The surface that the binder covers is mostly helical, mixing exposed aromatic and aliphatic side chains with charged and polar ones. It belongs to a DUF86 domain-containing protein from Propionibacteriales, and the binder is an antibody Fv.

Target sequence: MRRPEYLYVHEMRAAAARIVDIVGASDLQEPERERDRVDALLWNYTVLGEAAASLSQEFREQHAGIVWRRPIGLRNRIVHGYWSIDTEILIVTAKNDLPGLLEQLDELLICLEQDP

Starting design: VH: EVQLVESGAEVKKPGASVKVSCKASGYTFTDYMIHWVRQAPGQRLEWMGWIIPNLGLTKYSQKFQDRVTITRDTSASTAYMELSSLRSEDTAIYYCAREFYYDDDDDNGSAASYLDYWGQGTLVTVSS VL: QSALTQPASVSGSPGQSITISCTGTSSNIGYHDYVSWFQQHPGKAPKLMLYDVSKRPSGVSSRFSGSKSGNTASLTISGLQAEDEADYYCSSKENIFTFVFGGGTKLTVL

Predicted structure:
């Protein structure tokens, strides 16, 4: 049986990977397709933050090398109607921050898998 | 004061659809998620799905995703839940509920999320 | 979807304390502190009484308190009053987007 931490970290990893893939596509210049891709980004950032928020505080404190509050905070701004969310912020976050987070999550999943 | 006022009771035949409304007042509608939850007679509460009103983004429970559609009209501060292909077991009270979010962001990502205000419930009866 | 277990009914006399239990699993109540309690009078909307196990929203009497031990959350009502007679529901987060609910407990004040 998988621990709850494994399930939530796995969801974070999957969402972050989808965000990187969406931003990695080179055609954000088409407004109609950009709207669909922006909605996909917003969804996956919501999943990322919601999964992070579902982990216990004790677990997050034990793994404080991961900055848990950032995906949670971005999810909160998306959910609470923060109309100032710039698409460029979503793209820059995906390019600059998420690759490092993915490496941390991959390492964490390996540790959690050895302790099912 | 925060209020969620739902539309009136409905009587439907099997195979029909129902659309229940949930009008919000006393707060900024687009700042909070809306959930839909139902309760059949003698049964526990069942979560059906949610909507983020400012974006129109939705998530449905696996049980209902083929039959439920949640929408909103931001100019009317109103969320809607439509359930199609009705069956007798869909006879239930349907509630909307607002999700309150609390983020203690200086506490390394501590957060809380709960359903703080509920509509009065809409009885949907499905009978031949 | 998992269910949280509540007793079908509890009763008490005015002035007494009563406790309503809500038992889940190590994956919901046993893991999360996202436990809420709702009060519902007949024909009325549910009202949030407690969140995060033990926190009271503004305007909720301090007679309502909550706790958790293991997989079981508890709502305690002290100084029981006639208007406390209602149905009480617990809820907990189940996964990243869903809540699981208890079946409800009818509180009768004798």
């Amino acid at each position: 049986m998988r621990r709850p931490e494994y399930l939530y970290v796995h969801e974070m990893r999957a969402a972050a990977a989808r965000i990187v893939d969406i931003v990695g596509a080179s055609d954000l210049q088409e407004p109609e397709r950009e709207r669909d891709r922006v909605d996909a980004l917003l969804w996956n950032y919501t999943v990322l933050g919601e999964a992070a928020a579902s982990l216990s505080q004790e677990f997050r404190e034990q793994h404080a090398g991961i900055v848990w509050r950032r995906p949670i905070g971005l999810r909160n701004r998306i959910v609470h109607g923060y109309w100032s969310i710039d698409t460029e912020i979503l793209i820059v976050t995906a390019k600059n921050d998420l690759p490092g987070l993915l490496e941390q999550l991959d390492e964490l999943l390996i540790c959690l898998e050895q302790d099912p | 004061e925060v209020q969620l006022v739902e539309s009136g009771a409905e009587v439907k035949k099997p195979g029909a659809s129902v659309k229940v409304s949930c009008k919000a007042s006393g707060y900024t509608f687009t700042d909070y998620m809306i959930h839909w939850v139902r309760q059949a007679p003698g049964q526990r509460l069942e979560w059906m799905g949610w909507i983020i009103p400012n974006l129109g983004l939705t998530k449905y429970s696996q049980k209902f995703q083929d039959r439920v559609t949640i929408t909103r009209d931001t100019s009317a501060s109103t969320a809607y839940m439509e359930l199609s292909s009705l069956r007798s077991e869909d006879t239930a009270i349907y509630y909307c509920a607002r999700e309150f979010y609390y983020d203690d962001d200086d506490d390394n990502g501590s957060a809380a999320s709960y359903l703080d205000y509920w509509g009065q419930g809409t009885l949907v009866t499905v009978s031949s | 979807q998992s269910a949280l277990t509540q007793p079908a009914s509890v009763s008490g006399s005015p002035g007494q304390s009563i406790t309503i239990s809500c038992t889940g699993t190590s994956s919901n109540i046993g893991y999360h502190d996202y436990v809420s309690w709702f009060q519902q009078h007949p024909g009325k909307a549910p009202k949030l009484m407690l969140y995060d196990v033990s926190k009271r929203p503004s305007g909720v009497s301090s007679r309502f308190s909550g706790s958790k031990s293991g997989n079981t959350a508890s709502l305690t009502i002290s100084g029981l009053q006639a208007e406390d007679e209602a149905d009480y529901y617990c809820s907990s987060k189940e996964n990243i987007f869903t809540f699981v609910f208890g079946g409800g407990t009818k509180l009768t004040v004798l």

Every structure here is computed, and each mutation's effect is inferred from the modelled interface rather than measured. Numbering runs sequentially along each chain, and residues without a heavy-chain or light-chain label belong to the target. Each trial modifies the best design so far, called the reference.

Trial 1 introduces heavy-chain D31R and light-chain I96L into the binding region, and together they are predicted to favor binding. In CDR-H1, the arginine keeps the aspartate's backbone hydrogen bond to H80 and adds packing against H80 and Y82, rings that suit its long side chain and flat tip. In CDR-L3, the leucine stays against E50 and A51 but exchanges Y8 for E11. Light-chain H32 loses its hydrogen bonds and its packing on Y8. The arginine's gains may outweigh these losses, though neither mutation is tested alone. Both enter the reference.

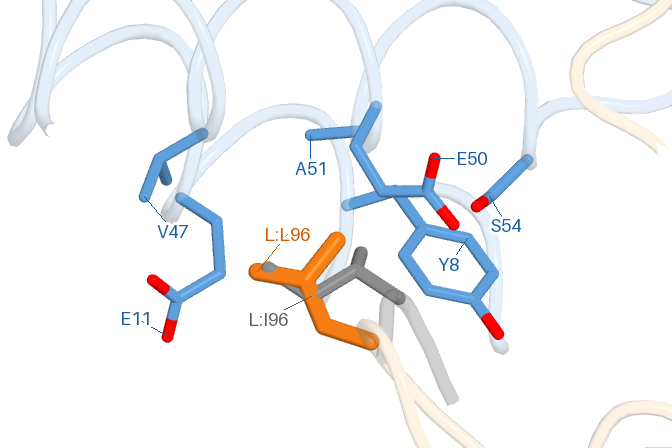
Light-chain I96L beside target Y8, E11, E50 and A51, with the old side chain gray, the new one orange and target residues blue. Dashes in these pictures mark polar contacts in a single prediction; a bond that most other predictions lack is treated as absent in the text.

Once heavy-chain Y101F and light-chain L96Y are made in trial 2, the binder is expected to hold the target more loosely. The phenylalanine in CDR-H3 lacks a hydroxyl, and both the hydrogen bond to N76 and the contact with Y82 disappear. The new tyrosine reaches Y8 and V47 and hydrogen-bonds to E11, but leaves A51. A new hydrogen bond is evidently no guarantee of a net gain. The reference stands.

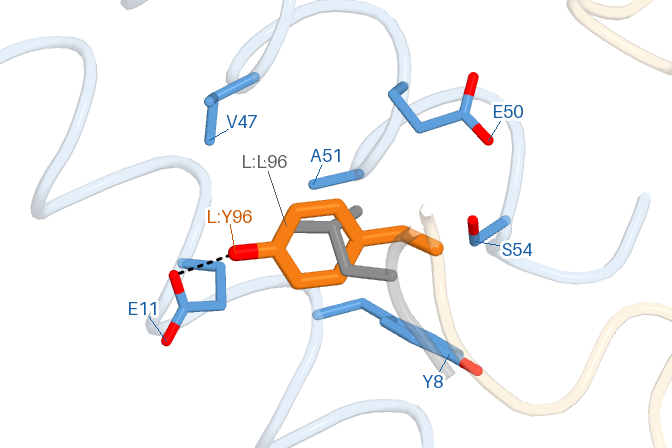
Light-chain L96Y among target Y8, E11, V47 and E50.

In trial 3, the complex carrying light-chain S27I and F97Y is predicted to be far weaker than the reference. The serine only grazes P4, whereas the phenylalanine lies against W43, T46, V47 and E50. An added hydroxyl may fit poorly in that largely nonpolar patch, but the variant cannot be placed reliably on the target, so this is conjecture. Neither mutation is kept.

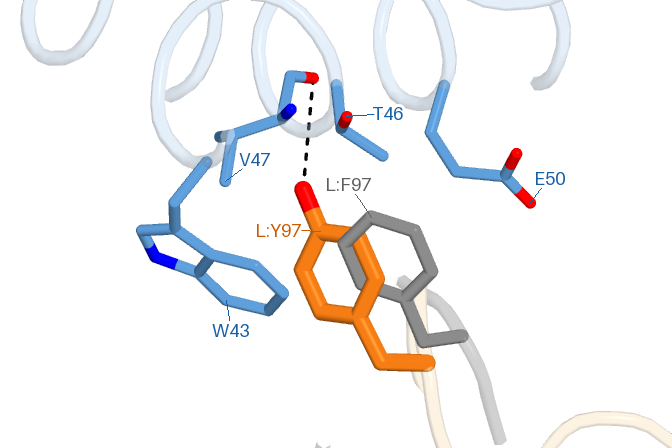
Light-chain F97Y with target W43, T46, V47 and E50.

Applied to the reference in trial 4, light-chain H32S and L96I disfavor binding in the model. The histidine in CDR-L1 brushes Y8 and S54, while the shorter serine makes no lasting contact. The restored isoleucine trades E11 for V47. Elsewhere, heavy-chain L55 leaves I78, and W43 loses light-chain F97 while gaining heavy-chain K59. The cost may be spread over these small shifts, and both mutations are dropped.

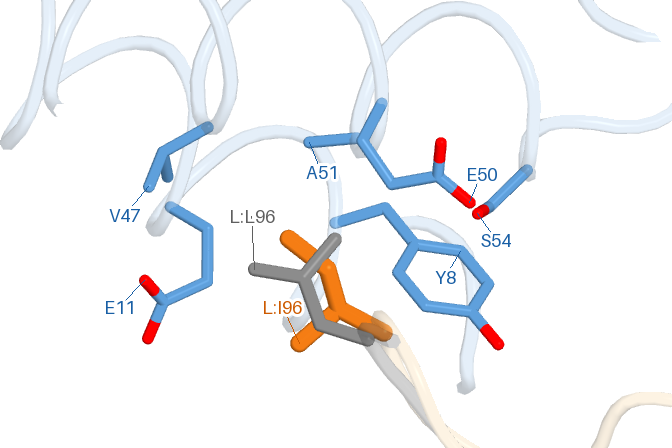
Light-chain L96I near target E11, V47, E50 and A51.

Trial 5 pairs light-chain L96V with light-chain F97S, which would seem to leave predicted affinity far lower. The original neighbors together cover E11 and a helical stretch from W43 to A51. Valine shortens one side chain and serine removes the other's ring, probably stripping away much of that packing, although no dependable arrangement emerges to confirm it. The reference is unchanged.

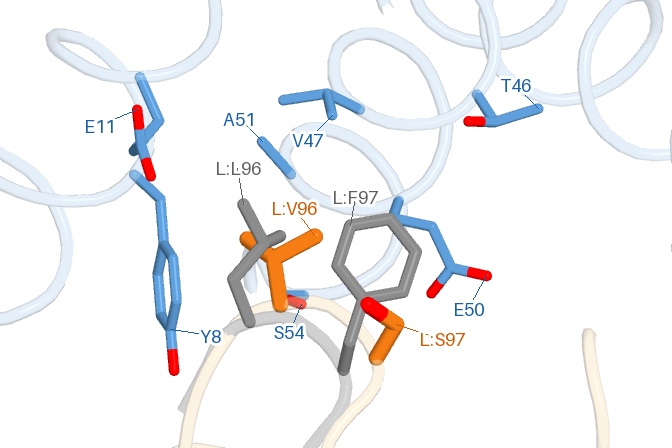
Light-chain L96V and F97S facing target T46, V47, E50 and A51.

In trial 6, heavy-chain N108P and S110A within CDR-H3 have a roughly neutral influence on computed binding. Proline rests against R69 just as asparagine does, and alanine gives up only a glancing contact with N76. Neither polar side chain appears to contribute much, and the pair is not carried forward.

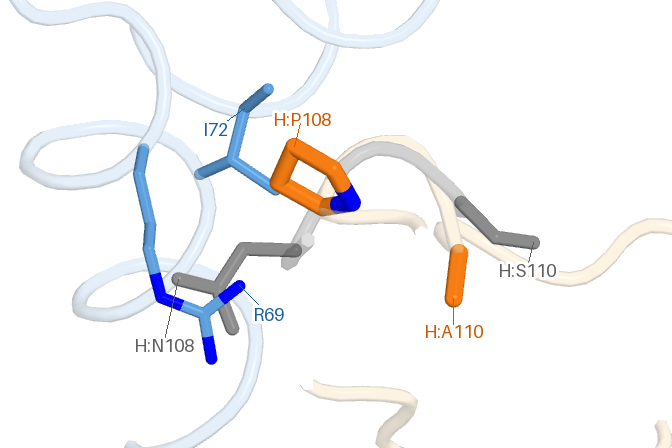
Heavy-chain N108P and S110A near target R69 and I72.

With heavy-chain N108K and light-chain Y31L and L96T in trial 7, the binder is predicted to bind far more loosely. In the reference, the tyrosine spans P4, E5, Y8, L55 and S56 and hydrogen-bonds to the S56 backbone, which a leucine side chain cannot do. Lysine also brings positive charge near R69, and threonine puts a polar group at a packing position. Without a trustworthy model of the complex, any of these could be responsible. All are discarded.

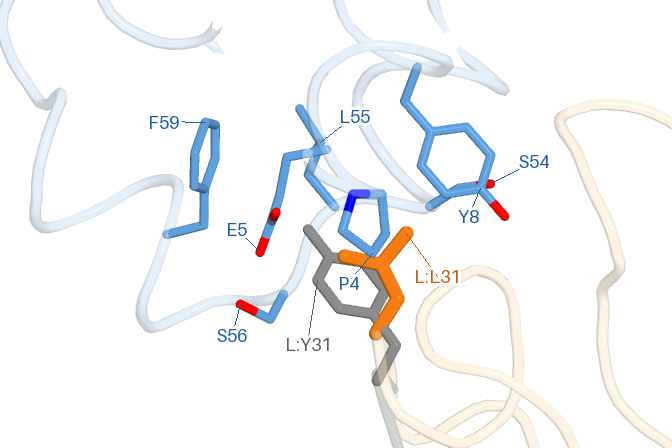
Light-chain Y31L with target P4, E5, Y8, S56 and F59.

The complex of trial 8, with heavy-chain D107E and light-chain Y31L and F97R, is modelled as far less tight than the reference. The aspartate only skims Q57 and R69, so the likelier cause is the removal of two well-packed rings, one replaced by a charge beside W43 and V47. The new contacts are too uncertain to read, and the reference holds.

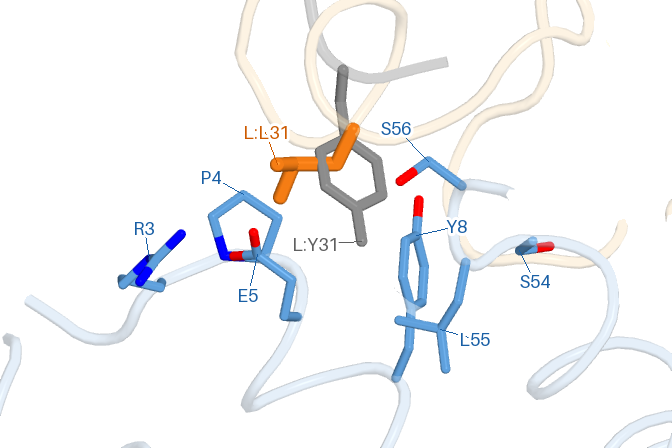
Light-chain Y31L with target R3, P4, E5, Y8 and S56.

Added to the reference in trial 9, heavy-chain D106N and light-chain S27K and N95D are about neutral for predicted binding. The first loses a faint contact with R69, the second grazes R2 as well as P4, and the third remains just in reach of Y8. All three alter charge, but probably lie too far out on the rim to matter. None is retained.

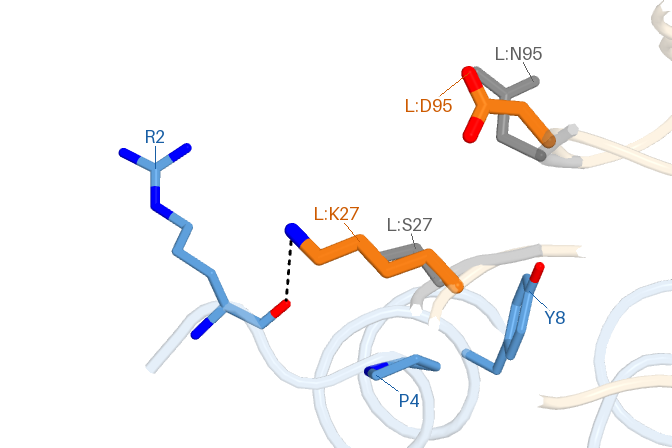
Light-chain S27K and N95D near target R2, P4 and Y8.

Trial 10 places heavy-chain L57F and F100P in the binding region, where they are predicted to favor binding strongly. In CDR-H2, the leucine meets only W43, while the larger phenylalanine covers D39, L42 and W43. In CDR-H3, a ring with no steady target contact gives way to a proline that brushes H80, and heavy-chain S110 gains a backbone hydrogen bond to N76. Broader packing and a stiffer loop may both help. The pair joins the reference.

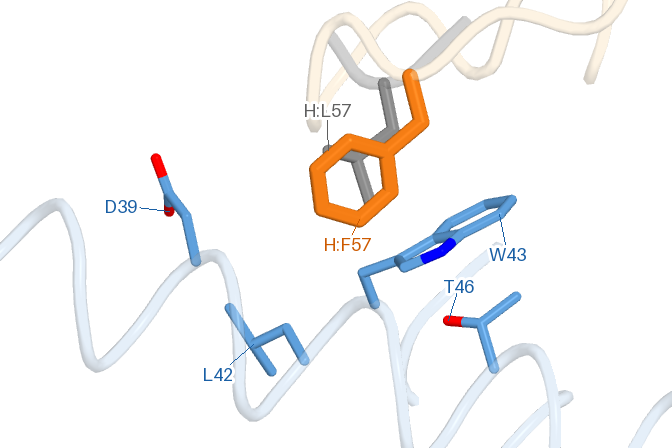
Heavy-chain L57F beside target D39, L42, W43 and T46.

It would seem that light-chain Y31V and F97L, in trial 11, leave modelled affinity far lower. Valine keeps P4, E5 and Y8 but loses L55 and S56, hydrogen bond included. Leucine keeps W43 and E50 but loses T46 and V47. A new contact between light-chain S26 and P4 apparently cannot make up for the thinner coverage, and the reference stays.

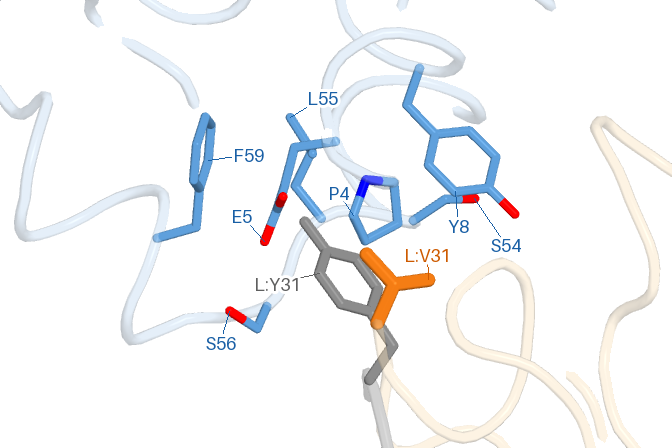
Light-chain Y31V with target P4, E5, Y8, L55 and S56.

Once light-chain Y31F and Y34F are made in trial 13's stead below, the comparison will be with this same reference; first, trial 12 introduces heavy-chain T30K and D107E, and the binder is expected to bind much as before. Lysine extends a marginal contact with V79 to H80 and G81, while glutamate loses a marginal one with R69. Such fleeting contacts seem to count for little, and neither mutation is kept.

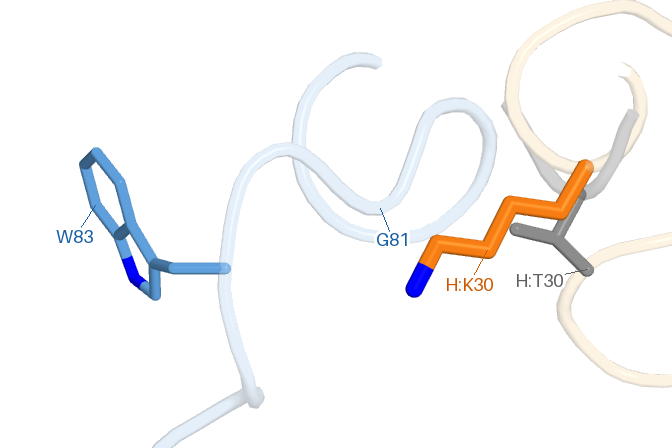
Heavy-chain T30K near target G81 and W83.

In trial 13, the complex with light-chain Y31F and Y34F is predicted to be far weaker than the reference. Only two hydroxyls are removed, but with them go the hydrogen bonds to the backbones of S56 and A53, respectively. The first ring retains most of its packing, the second merely brushes A53 and S54, and light-chain L96 picks up Y8. At least one of the lost bonds probably matters. The variant is set aside.

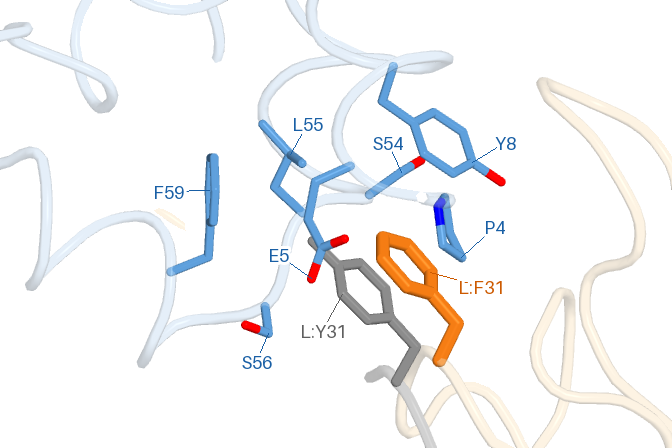
Light-chain Y31F with target P4, E5, Y8, L55 and S56.

Applied to the reference in trial 14, heavy-chain Y101P and light-chain Y31V and Y34Q favor predicted binding. Valine again gives up L55 and S56, but glutamine preserves the hydrogen bond to the A53 backbone. Proline stays against H80, and its neighbor, heavy-chain Y102, now hydrogen-bonds to E50 and lies against A53 and R75. Meanwhile heavy-chain R31 loses its packing on H80, and heavy-chain S110 its bond to N76. A reshaped CDR-H3 plausibly outweighs these losses. The result also points to light-chain F97L and Y34F as the costlier mutations in trials 11 and 13, although compensation here could mask a real penalty for the valine. All three mutations are carried forward.

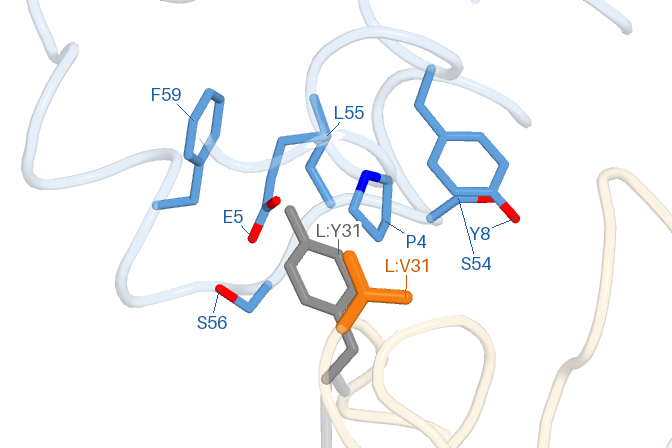
Light-chain Y31V beside target P4, E5, Y8, S54 and S56.

This last variant is the best overall, with predicted binding far better than at the start. It carries heavy-chain D31R, L57F, F100P and Y101P, and light-chain Y31V, Y34Q and I96L.

Final design: VH: EVQLVESGAEVKKPGASVKVSCKASGYTFTRYMIHWVRQAPGQRLEWMGWIIPNLGFTKYSQKFQDRVTITRDTSASTAYMELSSLRSEDTAIYYCAREPPYDDDDDNGSAASYLDYWGQGTLVTVSS VL: QSALTQPASVSGSPGQSITISCTGTSSNIGVHDQVSWFQQHPGKAPKLMLYDVSKRPSGVSSRFSGSKSGNTASLTISGLQAEDEADYYCSSKENLFTFVFGGGTKLTVL

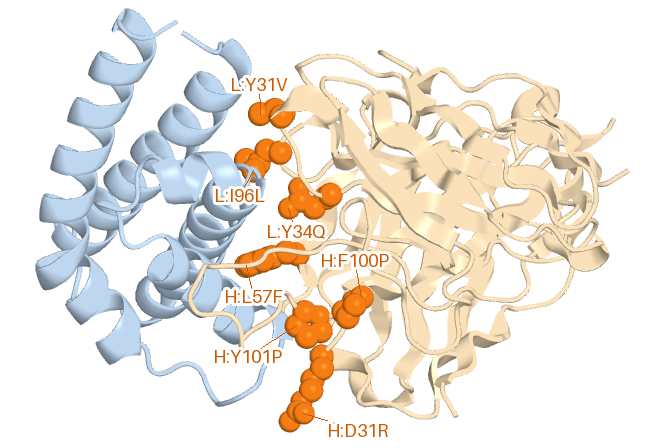
The whole final complex, with the target pale blue, the binder pale orange and side chains that differ from the start as orange spheres.

The predictions favor aromatic cover around target W43, supplied by light-chain F97 and heavy-chain W50 and F57. Aliphatic side chains flank it, with light-chain L96 at A51 and heavy-chain M33, I52 and L55 around I78 and V79. The favored design also lays heavy-chain R31 against Y82 and has prolines at heavy-chain positions 100 and 101, with heavy-chain Y102 reaching E50 and N76. Its polar anchors include a salt bridge from light-chain K93 to E50, hydrogen bonds from light-chain H32 to Y8 and S54, and a donor at light-chain position 34 for the A53 backbone. Light-chain position 31 can be as small as valine, at least alongside the other final mutations.

The predictions argue most consistently against replacing light-chain F97, since every variant lacking it fares far worse, though each carries other mutations too. They also discourage removing the donor at light-chain position 34, and offer no support for smaller or more polar residues at light-chain position 96. Changes confined to the rim make little predicted difference.